# Reading a minibinder interface on Helicobacter FlgN

The binder covers a long, mostly helical surface of the Helicobacter flagellar protein FlgN. Leucines, isoleucines and aromatic rings line this surface, interspersed with lysines, glutamates and asparagines. The 85-residue minibinder lays its second helix along it, while its first helix adds contacts alongside.

Target sequence: MLHQYLKDAILELKKLIELTHKDINDLSEAKNEEIFNRLPTKENFIKAFEQKKSMIDRCMVDLRDTNPNQPLSDLLDQEALNLLEELKLSLKELKELNSGYARSVYAVNEFYTSLLRKIIPHENSGYGGDAKPQQSFLTIQV

Starting binder: DIIEEIIEELDEDEEELEELEEKIAEKAEEAAEIMEDIDDDDDSDDSSIIRKLAKEILILAKIGLNAIAVFRVVFKALRSFILLL

This is the structural model for those sequences.
Amino acid sequence: MLHQYLKDAILELKKLIELTHKDINDLSEAKNEEIFNRLPTKENFIKAFEQKKSMIDRCMVDLRDTNPNQPLSDLLDQEALNLLEELKLSLKELKELNSGYARSVYAVNEFYTSLLRKIIPHENSGYGGDAKPQQSFLTIQV
Amino acid sequence: DIIEEIIEELDEDEEELEELEEKIAEKAEEAAEIMEDIDDDDDSDDSSIIRKLAKEILILAKIGLNAIAVFRVVFKALRSFILLL
Repeated sequence: MLHQYLKDAILELKKLIELTHKDINDLSEAKNEEIFNRLPTKENFIKAFEQKKSMIDRCMVDLRDTNPNQPLSDLLDQEALNLLEELKLSLKELKELNSGYARSVYAVNEFYTSLLRKIIPHENSGYGGDAKPQQSFLTIQV
Repeated sequence: DIIEEIIEELDEDEEELEELEEKIAEKAEEAAEIMEDIDDDDDSDDSSIIRKLAKEILILAKIGLNAIAVFRVVFKALRSFILLL
């Protein structure tokens, strides 16, 4: 049933948001191994969301194919429309949260890389284009 | 018009994501090469520190690739809703 698929997809996104908050906190405390150990769990939630999204898409396509002369919004009841809006808002929340997280991960990685280049006696750091990069690459935002 | 603007923004974000993924992969490759160059017989304190830092860079690269995977799932889902509605 479409309503249950929508509810389940929202739940998976909320679990991903919760885990991403935990990862951000662990990153700030340099607990990188704890984040790494959580990756399989996070990947399972990603797969579960993709499965629920696929079922939602199938329901939507079937509705459209069986009613080709009506807009999809006219085929959905108010509960389904409300759940779709909640799902979209949760996706945007995860996008914004994950954007800040990804930038922080890259910045911490750059920090460790810069330390490694200072310690290595064989100027390997000059080999990979190690100029001090601008952080503008991490401005992936909505 | 608003729909086209949202789709164009998602496409731009996806290009930036691909650039970030390449940079993360380069860091992982650099760290792996450094770890291979460290002789297992080298007991120096400097080699131990270098090995530890290279491991942290590899861990962070894998963490970063996972964050990129989350972005791809979100972009695909958002684009799908925009096209259906």

All structures and binding outcomes here are computed, and none has been measured. Each variant is built on the incumbent, the best design so far, and compared with it. Substitutions always belong to the binder.

## 1. L10F/L60P

Binder L10 grazes target K95, while L60, in the second helix, sits against target N32, V108, N109 and Y112. Here L10F/L60P sharply lowers predicted binding, and the starting design remains the incumbent.

The variant cannot be placed on the target with confidence, so there are no new contacts to read. Proline lacks the backbone hydrogen-bond donor a helix needs, making L60P the likelier cause, though L10F may contribute.

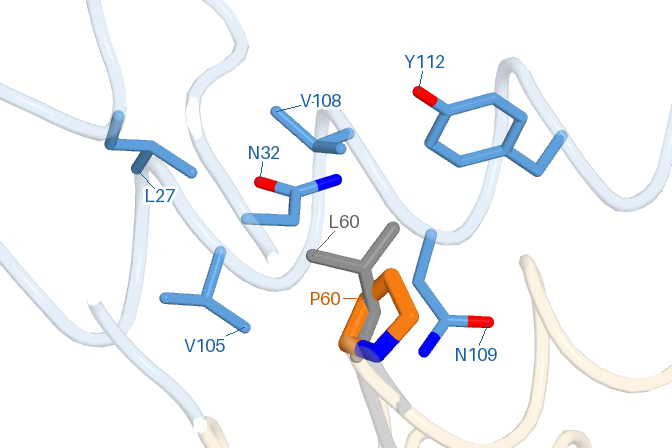
L60P beside target N32, V108, N109 and Y112, with the old side chain gray, the new one orange and target residues blue. Dashes in these pictures mark polar contacts in a single prediction; the text follows the consensus of the predictions, so the two can differ.

## 2. E9F/F71Q/A77E

Binder E9 has no stable target contact. F71 touches target K95, N98 and S99, and A77 meets target F49 and L91. Consider the three substitutions together, which tend to leave predicted binding alone. They are not kept.

Q71 hydrogen-bonds to target N98 and the K95 backbone. E77 forms a salt bridge with target K53 but also approaches E50 and D57, so attraction and repulsion may cancel.

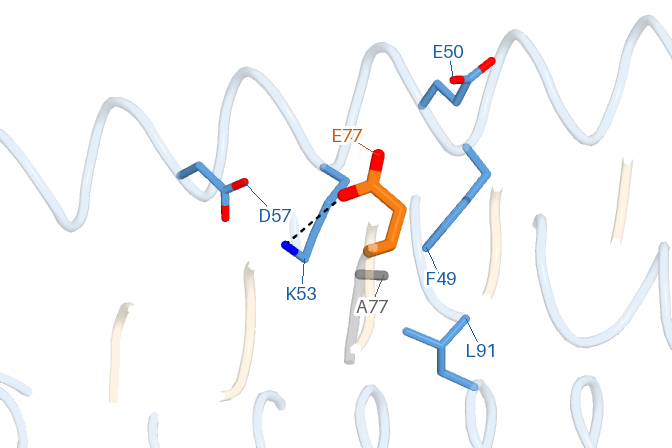
A77E among target F49, E50, K53, D57 and L91.

## 3. I49T/L84M

Near opposite ends of the second helix, I49 brushes target I119, and L84 touches target M60 and makes a backbone hydrogen bond with R64. Should the binder carry I49T/L84M, its affinity is expected to rise. This variant becomes the incumbent.

T49 settles against target I119, and M84 reaches both M60 and L72. Flexible methionine may suit this nonpolar patch better than branched leucine, but neither substitution is tested alone.

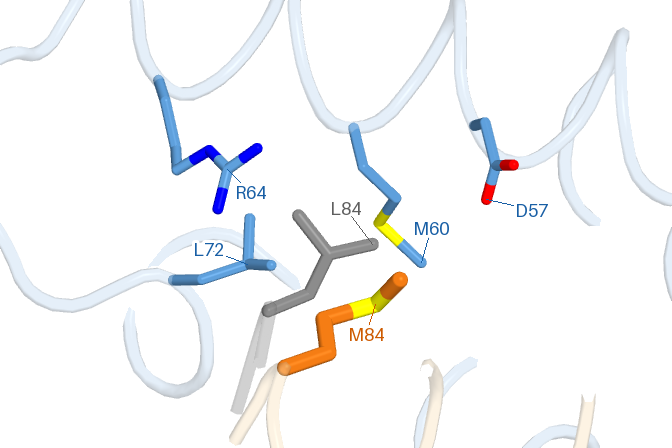
L84M with target D57, M60, R64 and L72.

## 4. K23I/D39S/L85I

Binder K23 lies against target Y106, loop residue D39 has no steady partner, and terminal L85 touches target L72 and S73. Predicted binding after these substitutions: reduced. The incumbent stays.

I23 still meets target Y106 and S39 remains free, but I85 shifts to the target's L84. Leaving the earlier patch may loosen the binder's tip, although the other substitutions could share the blame.

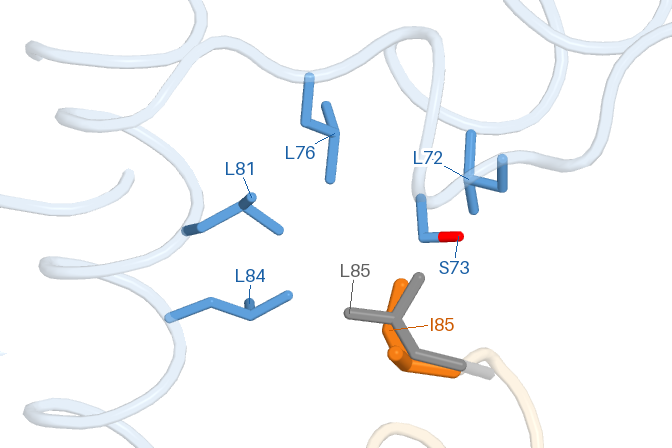
L85I near target L72, S73 and L84.

## 5. L20V/A61L/I68Y

In the first helix, L20 rests on target A102, R103 and Y106. In the second, A61 skims target N109, and I68 skims N98 and A102. The thing to know about this set is that it weakens the modelled interaction, so it is dropped.

L61 presses on target N109 and Y68 remains marginal. V20 loses leucine's partners, and the salt bridge from binder E16 to target R103 disappears. Valine may be too short to hold the first helix in place.

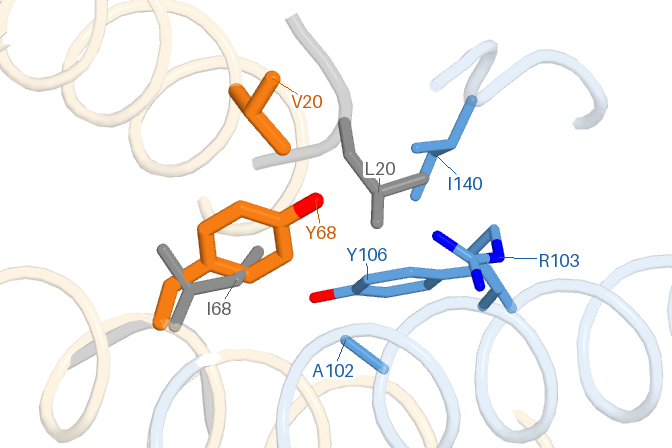
L20V and I68Y with target A102, R103, Y106 and I140.

## 6. V70H/S80D

Binder V70 touches target N98, and S80 hydrogen-bonds to target K53. Here V70H/S80D keeps predicted binding steady, leaving the incumbent in place.

H70 meets target K42 and I46 and hydrogen-bonds to E43, while binder N66 loses its own bond to E43. D80 pairs with target K53 but sits near the acidic D57. Both changes look like even trades.

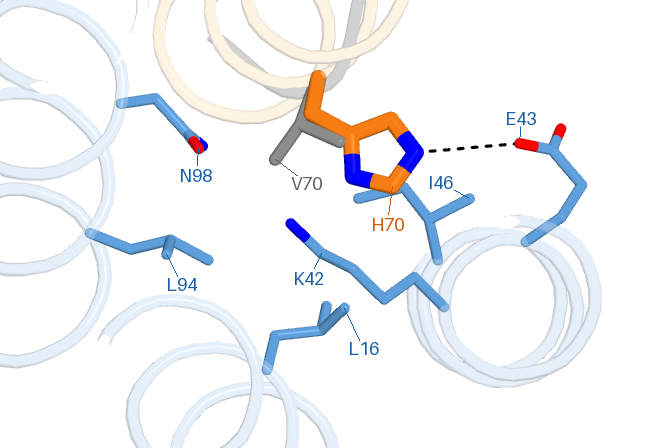
V70H among target K42, E43, I46 and N98.

## 7. L10R/E56F/A61L

Binder L10 contacts target K95, E56 hydrogen-bonds to target N32 and leans on Y112, and A61 grazes target N109. Consider this combination, which worsens computed binding greatly and is discarded.

R10 has no stable contact, perhaps because target K95 repels it. F56 keeps target Y112 but cannot supply the hydrogen bond, and L61 stays peripheral. Binder E16 and L20 both lose target R103, suggesting a wider disturbance of the first helix.

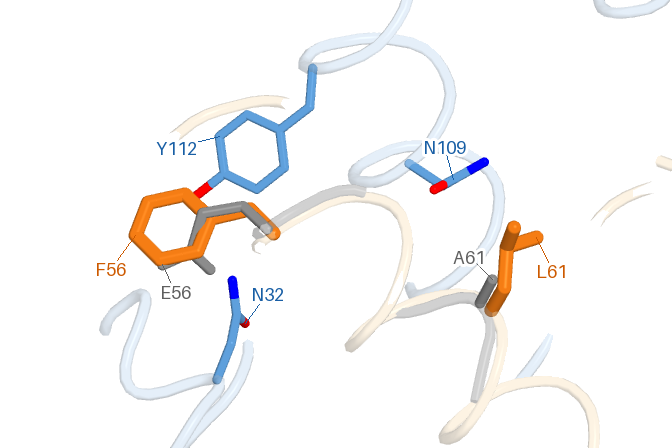
E56F and A61L beside target N32, N109 and Y112.

## 8. I57L/F71L

Binder I57 nestles against target Y112, T113 and L116, and F71 touches target K95. Should the binder carry I57L/F71L, its affinity is predicted to hold steady. Neither substitution is retained.

L57 exchanges target L116 for N109, while L71 contacts target K95, N98 and S99. Both side chains remain hydrophobic, and leucine appears to be an adequate stand-in.

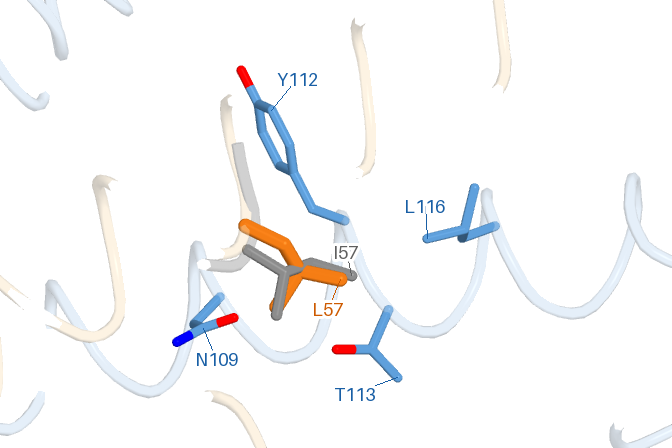
I57L with target N109, Y112, T113 and L116.

## 9. D37S/D39E

Late in the first helix, D37 touches target F137, while D39 in the following loop has no lasting partner. Modelled binding after D37S/D39E: unchanged. The incumbent stands.

Neither new residue holds a target contact, which suggests that the aspartate's contact with F137 contributes little.

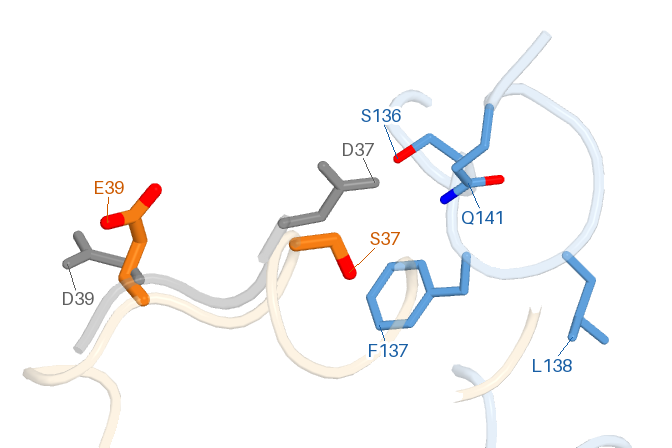
D37S and D39E with target S136, F137, L138 and Q141.

## 10. E30I/L53F

Binder E30 just reaches target R117, and L53 lies on target L115 and L116. The thing to know about E30I/L53F is that it leaves the predicted interaction much as it was, and it is not adopted.

I30 makes no steady contact, while the larger F53 adds target Y112 and I119. There seems to be room for a ring, but the contacts do not explain why it brings no gain.

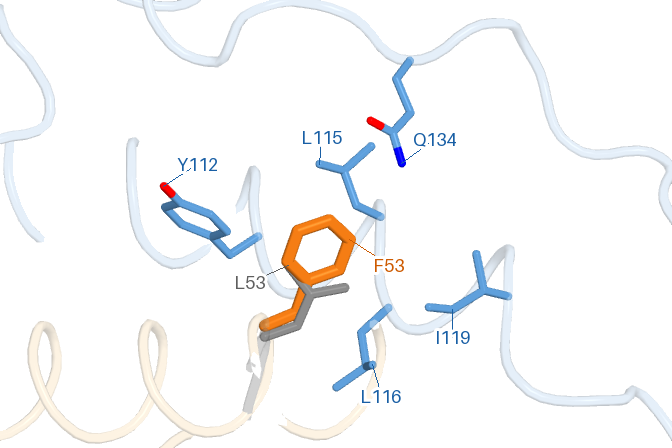
L53F against target Y112, L115, L116 and I119.

## 11. L17K/I38F/I57T

Binder L17 lightly touches target S99, A102 and R103, I38 has no stable partner, and I57 sits on target Y112, T113 and L116. Here the substitutions keep computed binding level, so the incumbent continues.

K17 hydrogen-bonds to target S99 but nears the positive R103, and F38 brushes target A131. The smaller T57 only skims its patch. Binder L53 and A54 pick up target Y112 and L116 respectively, possibly compensating.

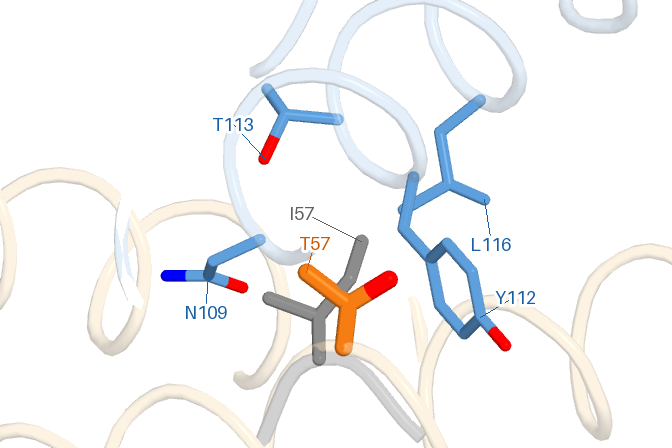
I57T beside target N109, Y112, T113 and L116.

## 12. L78I/F81S

Late in the second helix, L78 contacts target K88, L91, K92 and K95. F81 lies among target K53, I56, L84, L87, K88 and L91. Consider L78I/F81S, which tends to worsen predicted binding and is set aside.

I78 retains only target L91, and S81 makes only glancing contacts. Small, polar serine probably leaves a hydrophobic pocket underfilled, though the losses at binder position 78 may matter too.

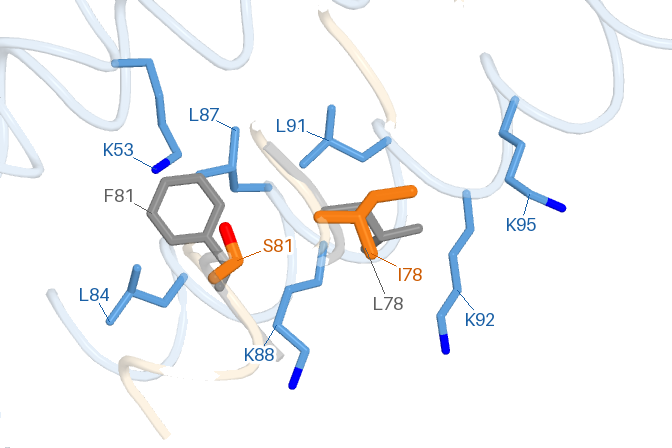
F81S and L78I with target K53, L84, L87, K88, L91 and K92.

## 13. I24F/D37M/F71H

Binder I24 touches target Y106, D37 touches target F137, and F71 touches target K95. Should the binder carry all three substitutions, its predicted affinity will rise. They join I49T/L84M in the new incumbent.

F24 spans target V105 and Y106, H71 keeps target K95 and hydrogen-bonds to S99, and M37 has no steady contact. Binder K27 also gains a hydrogen bond to target T113. Broader aromatic packing and added polar bonds plausibly help, but the credit cannot be divided.

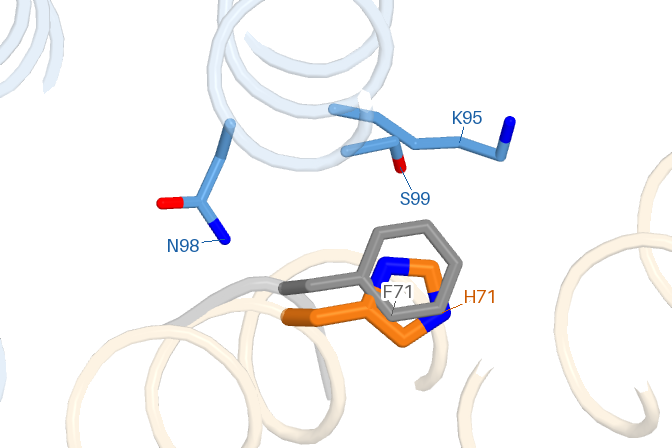
F71H near target K95, N98 and S99.

## 14. L17V/V70A/F81L

Binder L17 grazes target S99 and R103, V70 meets target N98, and F81 fills the pocket around target L87 and L91. Expected binding after these substitutions: about the same. They are not carried forward.

V17 remains peripheral, A70 touches target I46, and L81 keeps target L87 and K88. Compared with the serine variant, this suggests that a sizeable nonpolar side chain can serve at binder position 81 without being aromatic.

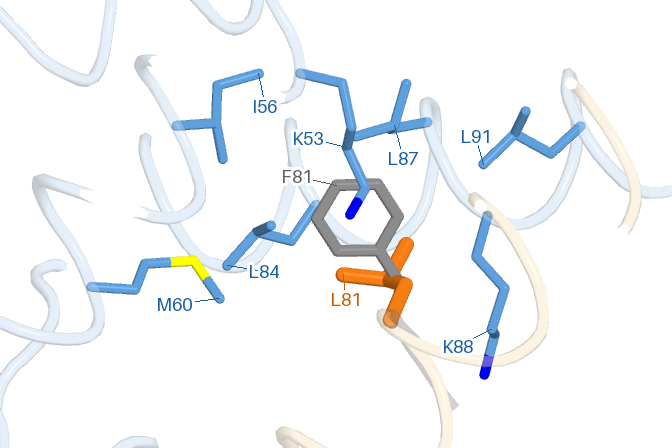
F81L among target K53, I56, L84, L87, K88 and L91.

## 15. L20D/I63Y

Binder L20 covers target A102, R103 and Y106, while I63 fits against target I35, F36 and V105. The thing to know about L20D/I63Y is that it severely weakens the modelled interaction. The incumbent is retained.

Y63 gains contacts, including hydrogen bonds to the target backbone at N32 and F36. However, D20 disengages, and binder E16 again loses its salt bridge to target R103. Placing a charge at a hydrophobic contact is a likely cause, consistent with the L20V variant, though the bulky tyrosine may also shift the binder.

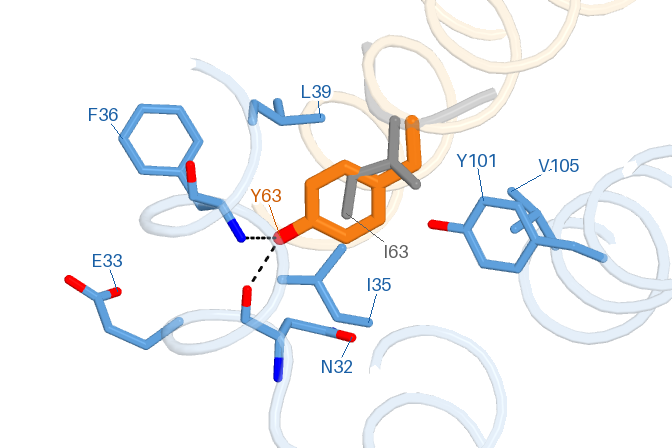
I63Y with target N32, I35, F36, L39 and V105.

## 16. K27N/V74I

Binder K27 runs along target Y106 and N109, forms a salt bridge with E110 and hydrogen-bonds to T113. V74 contacts target L91, L94 and K95. Consider K27N/V74I, which makes little difference to predicted binding and is not kept.

N27 hydrogen-bonds to target N109 and E110, and I74 keeps valine's partners. These bonds, with a new salt bridge from binder E30 to target R117, may make up for the lysine.

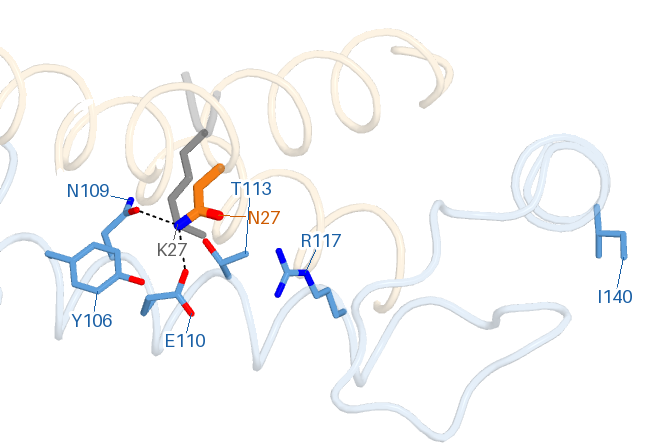
K27N beside target Y106, N109, E110, T113 and R117.

## What FlgN wants from a binder

The best design overall is variant 13, which carries I24F/D37M/I49T/F71H/L84M. It is predicted to bind better than the start, with a confidently modelled interface.

Final binder: DIIEEIIEELDEDEEELEELEEKFAEKAEEAAEIMEMIDDDDDSDDSSTIRKLAKEILILAKIGLNAIAVHRVVFKALRSFILML

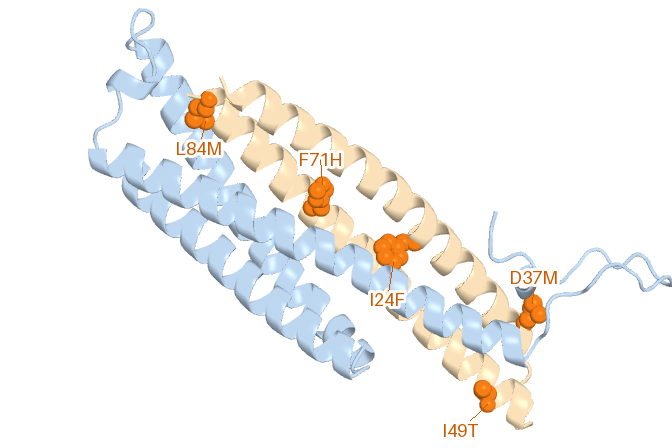
The final complex, with the target pale blue, the binder pale orange and the side chains of I24F/D37M/I49T/F71H/L84M as orange spheres.

The predictions favor an unbroken second helix with a hydrophobic face, formed by binder L53, I57, L60, I63, V74, L78 and a large nonpolar residue at 81. On the first helix, they favor leucine at 20 against target A102, R103 and Y106. Polar contacts complete the interface, with binder E16 pairing with target R103 and binder E56 bonding to target N32. T49 with M84, and F24 with M37 and H71, are supported only as groups.

The predictions argue against proline within the second helix, a short or acidic residue at 20 and serine at 81, although each appears only alongside other substitutions. They also disfavor changes that pull the first helix off target K95 and R103. Binder positions 27, 53, 57 and 70 tolerate the alternatives tried, while new acidic residues near target K53 bring no predicted gain, perhaps because the target's own acids lie so close.